# Mutational analysis of a nanobody designed against a PaaI family thioesterase

The target is a PaaI family thioesterase from Brevibacterium. The site is a largely hydrophobic helix, together with the loop that follows it and the N-terminal strand.

Target sequence: MIRKYRPVHGGAHVVIAESLASLHSYFISGRPVVGVDLNATHVRAAKDGHVHATATLNHHGRTMINHEVRMTDDEGRLLSIVRITNMVLGAKR

Starting nanobody (VHH) sequence: QVQLVESGGGLVQAGGSLRLSCAASGNIHDLFVMGWYRQTPGSQRELVATILLSLDDPAGNTNYVDSVKGRFTISGDNAKNTVYLQMSSLKPEDTAVYYCNLASVDLDSGALDAYWGQGTQVTVSS

The predicted pose of the binder on its target:
């Protein structure tokens, strides 16, 4: 899944990544989710211009969903890698 | 705030078709999901179908519960912030109140908000 975003405030990459992962988790589960784990690695400072966020689904279980989000600049250079785990609320056993 | 208005429910004979519509209005952020859920008395509201309307890539933007695959089609009109559920080959077990849902994310705050319509009754007679 590939997402393109217009310029965003600096330092907002983690918020964007978690938001995209959470929305996609809502889309595939049809249920509200909460974030239960997040790991971020920032490898390059953000500049003006567009940020390109690409979310990849790593795992879709009954209660846990894991994504990796890669944040790149307009030249395709990696800015951040964020891994997010969501828990599906109200899942029946 | 977002408001959702469903329409298109009603009474139909088994094997028939209905088309539900849901129009969203208000302050809808750049990223959002719309969907249809249904509920019978005494049960939890269950997912029917979802669609990612705000994506640049339309392929793979729909999701269905197994019991409606091949019979129901969710689609959207991004210009009108409207989703449709085309229901075909209807069965009595599809009888339920159908609810429209929208979930969106404010990228500035990271808040995910969800909104529900009032529901529209679908009744499938034998």
């Amino acid at each position: 899944m590939i997402r393109k975003y217009r310029p965003v405030h600096g330092g907002a990459h983690v918020v964007i990544a978690e938001s995209l992962a959470s929305l996609h988790s809502y889309f595939i589960s049809g249920r509200p989710v909460v974030g239960v784990d997040l790991n971020a690695t920032h490898v390059r400072a953000a500049k003006d211009g567009h940020v390109h966020a690409t979310a990849t689904l790593n795992h879709h279980g009954r209660t846990m969903i894991n994504h990796e989000v890669r944040m790149t600049d307009d030249e395709g250079r990696l800015l951040s890698i964020v891994r997010i785990t969501n828990m599906v609320l109200g899942a029946k056993r | 705030q977002v408001q959702l208005v469903e329409s298109g429910g009603g009474l139909v004979q088994a094997g028939g078709s209905l088309r539900l519509s849901c129009a969203a209005s208000g302050n809808i952020h750049d990223l959002f999901v719309m969907g249809w859920y249904r509920q019978t008395p005494g049960s939890q509201r269950e997912l029917v179908a979802t669609i990612l309307l705000s994506l640049d890539d339309p392929a793979g933007n729909t999701n269905y519960v197994d019991s409606v695959k091949g019979r129901f089609t969710i689609s959207g009109d991004n210009a009108k912030n409207t989703v449709y559920l085309q229901m075909s080959s209807l069965k009595p077990e599809d009888t339920a109140v159908y609810y429209c849902n929208l979930a969106s994310v404010d990228l500035d705050s990271g808040a995910l908000d969800a909104y529900w319509g009032q529901g529209t009754q679908v009744t499938v007679s034998s």

All structures and effects on binding are computed, and none has been tested experimentally. Numbering is sequential along each chain and follows no antibody scheme. Residues belong to the binder unless labeled as the target's.

In the starting model, CDR3 lies along the helix from target I16 to Y26, CDR1 and CDR2 gather around target L23 and F27, and framework residues meet target G30. Each mutant is made from and compared with the baseline, the best design up to that point.

(1) S104F+A111G changes two CDR3 residues: S104 grazes target L23, and A111 has no lasting contact. The binder bearing the pair is predicted to outperform the starting design and becomes the baseline. Neither new residue gains a contact, although V33 and L112 now reach target Y26, and L112 leaves target S22. The benefit may be indirect and cannot be assigned to either mutation.

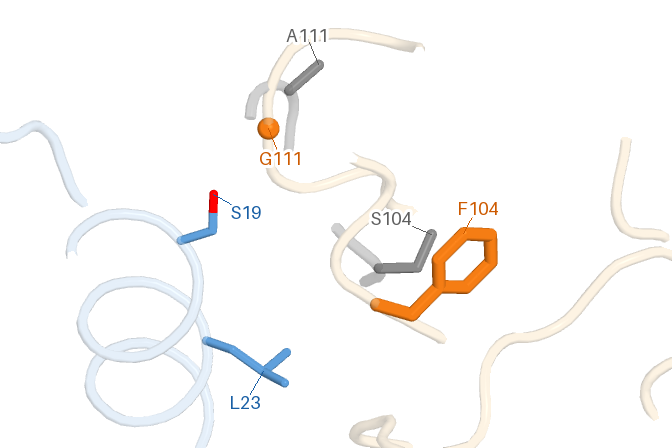
S104F+A111G near target S19 and L23, with old side chains in gray, new ones in orange and target residues in blue. In every panel, a dashed line is a polar contact in that particular model; the text counts only contacts that most of the models share.

(2) V33Y+T50S alters V33 in CDR1, which rests against target L23, Y26 and F27, and T50 in CDR2, which touches target F27 and hydrogen-bonds to its backbone. The computed binding call is a loss. Y33 lacks the contact with target L23, S50 only brushes target F27, and framework contacts from L47 to target G30 and from N63 to target I28 disappear. Tyrosine may be too bulky here, though its effect is not isolated.

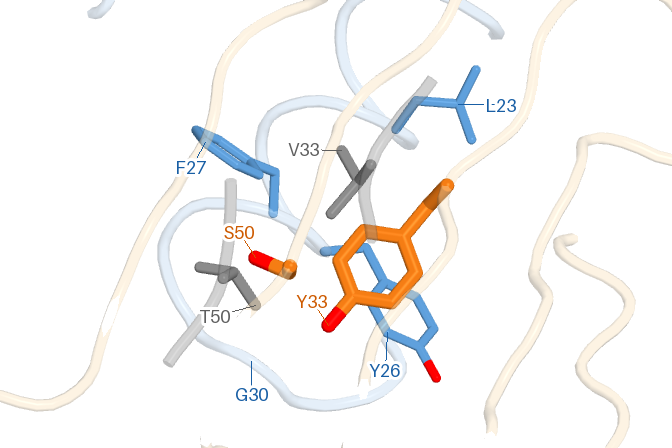
V33Y+T50S with target L23, Y26, F27 and G30.

(3) T50A removes the hydroxyl from the threonine that bonds to the backbone of target F27. Modeling suggests better binding, and the mutation is kept. A50 stays against target F27 without the hydrogen bond, and L112 regains target S22. A small nonpolar group probably fits beside this ring well enough to make the bond dispensable.

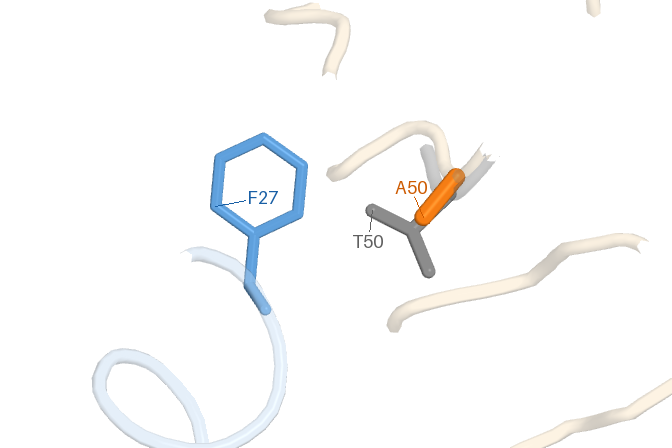
T50A with target F27.

(4) N101F+V105S replaces two CDR3 residues: N101 touches and hydrogen-bonds to target Y26, and V105 covers target S19 and L23. The pair greatly weakens predicted binding and is discarded. The mutant cannot be placed reliably on the target, so its contacts are unknown. Losing a polar partner for target Y26 and losing nonpolar cover on the helix are both plausible causes.

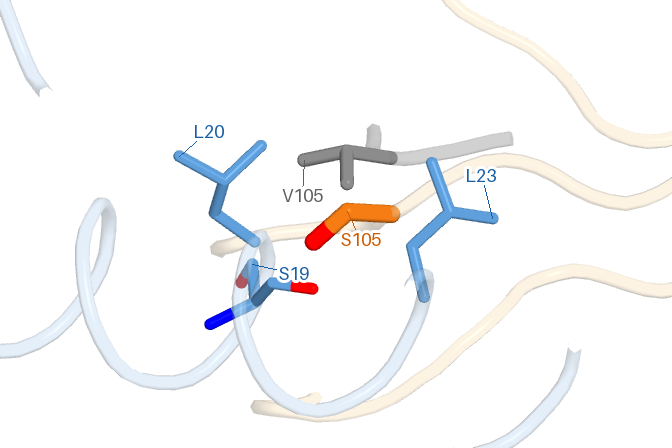
V105S, superimposed on the earlier design's pose, with target S19, L20 and L23.

(5) D30E+L52E changes D30 in CDR1, which forms a salt bridge with target R3, and L52 in CDR2, which sits against target M1 and F27. This binder is predicted to underperform the baseline. E30 loses the bridge and merely skims target K4, while E52 keeps the leucine's neighbors. The broken ion pair and a charge beside hydrophobic side chains could each contribute.

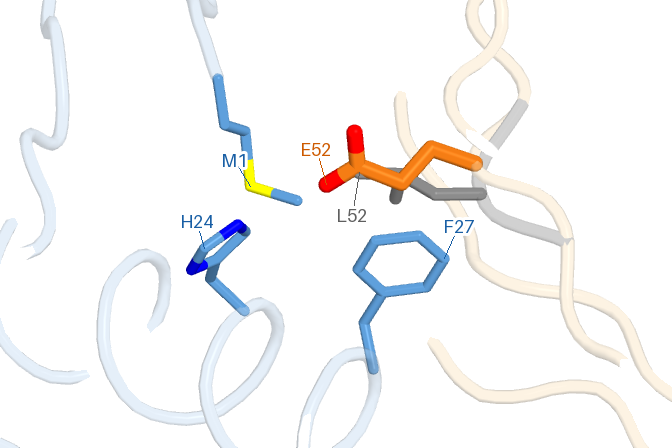
L52E with target M1, H24 and F27.

(6) L31R+I51F affects L31 in CDR1, which contacts target M1, R3 and L23, and I51 in CDR2, which scarcely reaches target F27. The predicted result is a loss of binding. R31 retains target M1 and L23 and bonds to the backbone of target I2, but lies close to the like-charged target R3. F51 remains peripheral, and L112 loses target S22. Charge repulsion is a likely, though unisolated, cause.

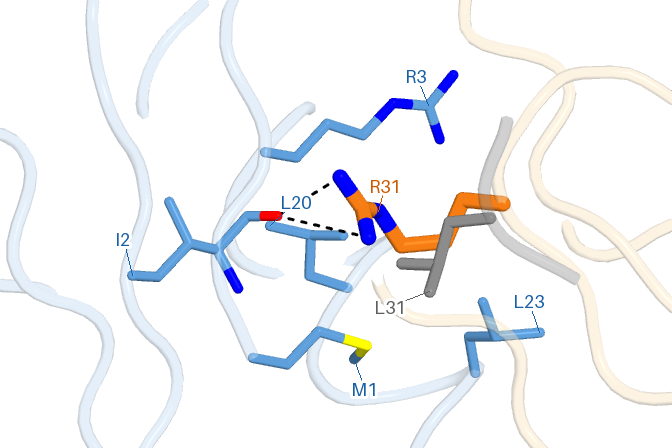
L31R with target M1, I2, R3, L20 and L23.

(7) V105I+L107N varies CDR3 where V105 meets target S19 and L23 and L107 meets target I16. Scoring suggests essentially unchanged binding in the model, so the baseline stands. I105 adds target L20, N107 exchanges its nonpolar contact for a hydrogen bond to target R3, and the G110 backbone bonds to target S19. These gains may simply offset the loss of the leucine.

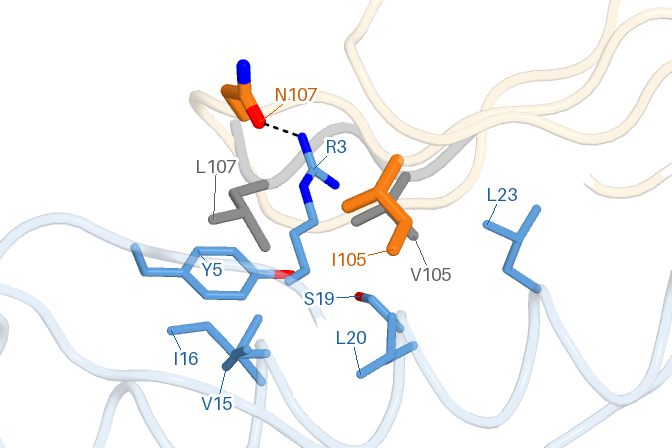
V105I+L107N with target R3, Y5, V15, I16, S19, L20 and L23.

(8) L52S shortens the side chain lying against target M1 and F27. The mutation weakens predicted binding. S52 keeps only target F27, L31 loses target L23, and framework N61 loses target F27, although L55 picks up target L23. Leucine appears both to link the target's strand and helix and to support neighboring contacts.

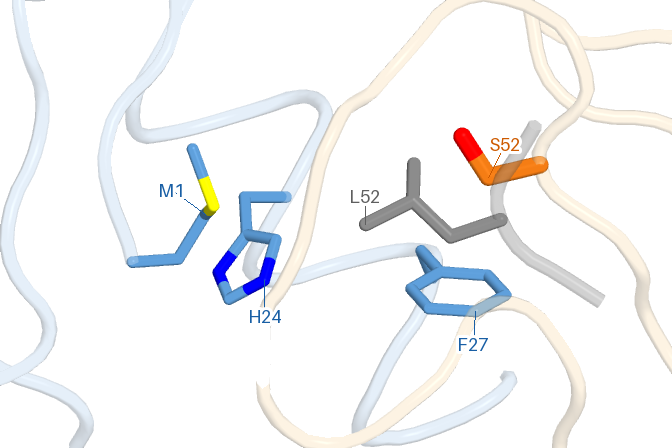
L52S with target M1, H24 and F27.

(9) L31G removes the side chain that touches target M1, R3 and L23. The resulting binder is expected to underperform the baseline. G31 makes only glancing contact with target L23. Lost hydrophobic burial is the simplest explanation, perhaps compounded by a more flexible CDR1.

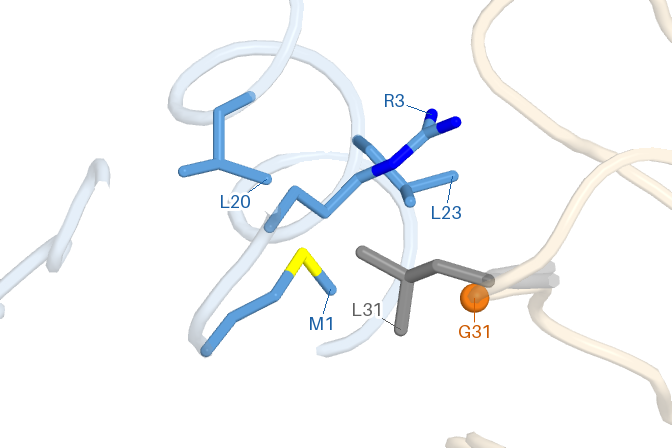
L31G with target M1, R3, L20 and L23.

(10) A50Y puts an aromatic ring where alanine meets target F27. The computed call is a large loss of binding. No dependable binding arrangement emerges. Given the earlier preference for alanine over threonine, the space is probably too tight for tyrosine.

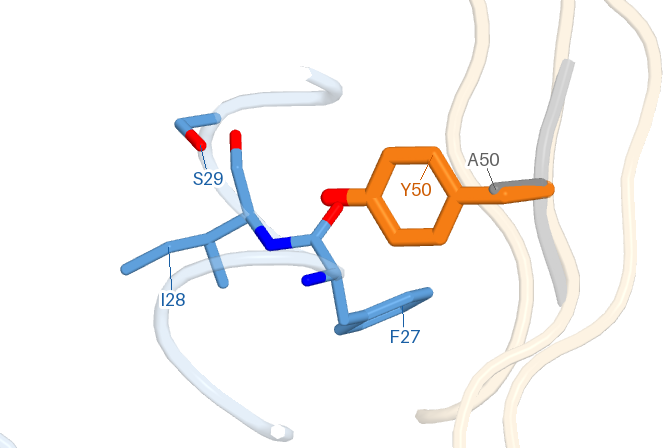
A50Y, superimposed on the earlier design's pose, with target F27, I28 and S29.

(11) D30Q+L52V neutralizes the salt-bridge partner of target R3 and shortens the leucine on target M1 and F27. Modeling suggests much poorer binding. Q30 hardly reaches target R3, and V52 contacts only target F27. V33 also loses target Y26, and L112 loses target S22. Each mutation removes a link to the target's N-terminal strand, which may explain the size of the drop.

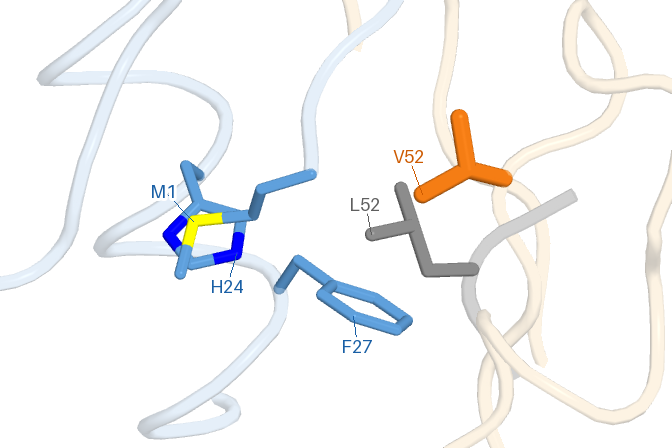
L52V with target M1, H24 and F27.

(12) L52Y+V105T enlarges the residue on target M1 and F27 and adds polarity to the one on target S19 and L23. The pair weakens modeled binding. Y52 leaves target M1 and lies against target L23, H24 and F27, while T105 keeps the valine's contacts. The cost may come from releasing the strand, from placing a hydroxyl beside target L23, or both.

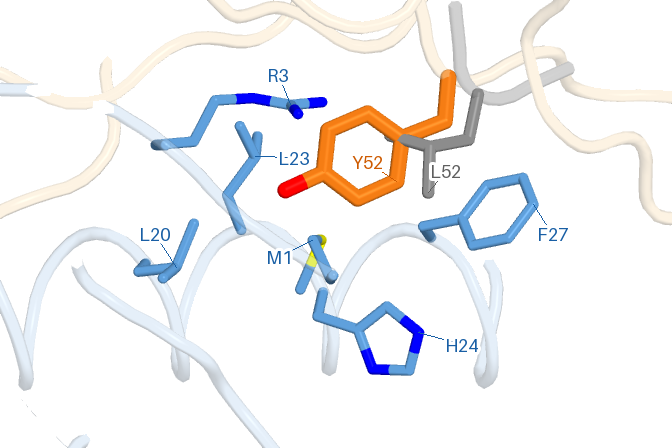
L52Y with target M1, R3, L20, L23, H24 and F27.

(13) L107T+G111S changes L107, which rests on target I16, and G111, which brushes target S19. This binder is predicted to perform like the baseline and is not kept. T107 just reaches target V15, and S111 has no lasting contact. Contacts of L31, V105 and L112 with target R3, L23 and S22, respectively, also lapse. The contacts do not explain why so little changes.

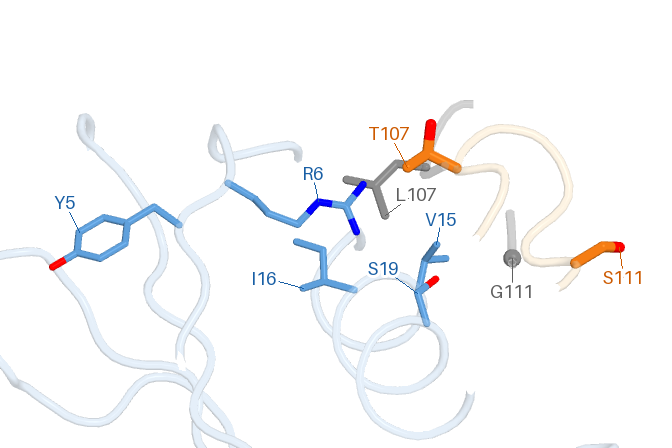
L107T+G111S with target Y5, R6, V15, I16 and S19.

(14) V33Y+L52F introduces aromatic rings at V33, on target L23, Y26 and F27, and at L52, on target M1 and F27. The predicted binding call is a large loss. Y33 keeps the valine's partners, and F52 exchanges target M1 for target L23. D30, L31 and L55 gain contacts, but N101 loses its hydrogen bond to target Y26, and framework Y37 and N61 no longer rest on target G30 and F27, respectively. The added bulk plausibly shifts the binder out of its close fit.

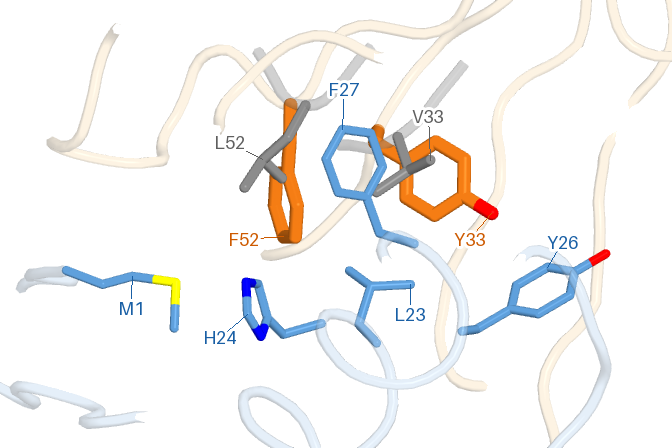
V33Y+L52F with target M1, L23, H24, Y26 and F27.

(15) V33G+F104L removes the valine side chain from target L23, Y26 and F27 and shrinks F104, which grazes target L23. The calculation suggests far poorer binding. G33 only skims target L23, and L104 has no stable contact. L31 trades target R3 for target S19, N61 loses target F27, and N63 loses its bond to target I28. A cavity at position 33 is a likely cause, although F104L may contribute.

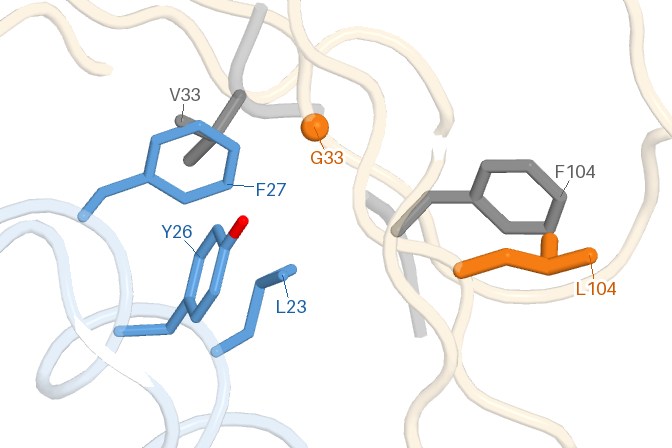
V33G+F104L with target L23, Y26 and F27.

(16) H29G+A114N changes a CDR1 residue and a CDR3 residue, neither in steady contact with the target. The pair improves predicted binding and joins the baseline. G29 still makes no lasting contact, whereas N114 hydrogen-bonds to target Y26. A further polar partner for this tyrosine is a plausible reason, but an effect of glycine on the shape of CDR1 cannot be excluded.

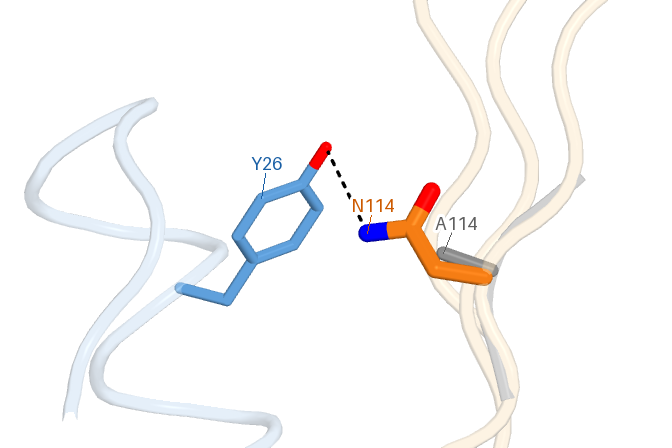
A114N with target Y26.

(17) G111E adds an acidic side chain where glycine lightly touches target S19. The mutation has no appreciable effect on predicted binding and is not carried forward. E111 remains just as marginal. L52 gains target I2 and the G110 backbone bonds to target S19, while L107 loses target I16. Position 111 seems peripheral enough to tolerate a charge.

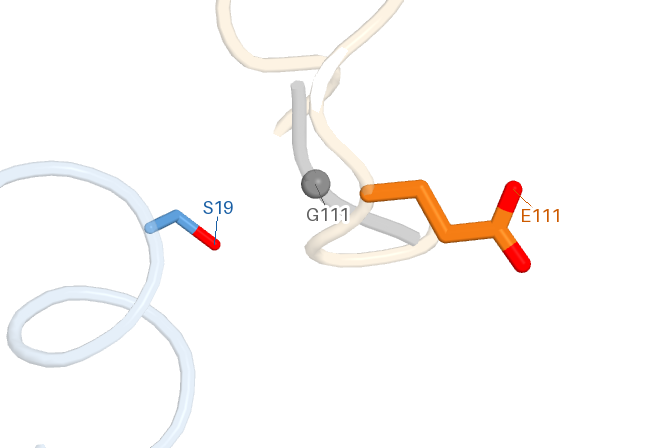
G111E with target S19.

The best design is mutant 16, which carries H29G+T50A+S104F+A111G+A114N. It is predicted to bind far better than the starting nanobody, with moderate confidence in the modeled interface.

Final sequence: QVQLVESGGGLVQAGGSLRLSCAASGNIGDLFVMGWYRQTPGSQRELVAAILLSLDDPAGNTNYVDSVKGRFTISGDNAKNTVYLQMSSLKPEDTAVYYCNLAFVDLDSGGLDNYWGQGTQVTVSS

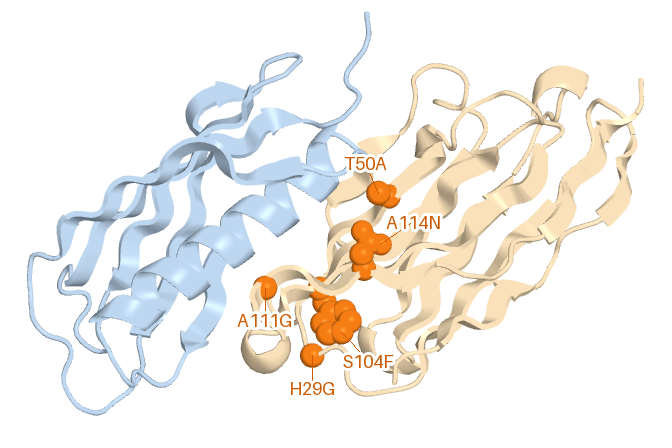
The final complex, with the target in pale blue, the binder in pale orange and side chains that differ from the start as orange spheres.

The predictions favor closely fitted aliphatic side chains around target L23 and F27: leucine at binder positions 31 and 52, both also reaching target M1, valine at 33, alanine at 50, and valine or possibly isoleucine at 105. Single mutations support the choices at 31, 50 and 52, while the others rest on paired changes. Around this core, the favored design has polar partners: D30 for target R3, N63 for the backbone of target F27 and I28, and Y37, N101 and N114 for target Y26. Binder positions 107 and 111 appear tolerant. The models disfavor tyrosine at 50, glycine at 31 and serine at 52. Paired mutations also argue against aromatic bulk at 33, 52 or 101, glycine at 33, a positive charge at 31, a negative charge at 52, polar residues at 105, and loss of the salt bridge to target R3.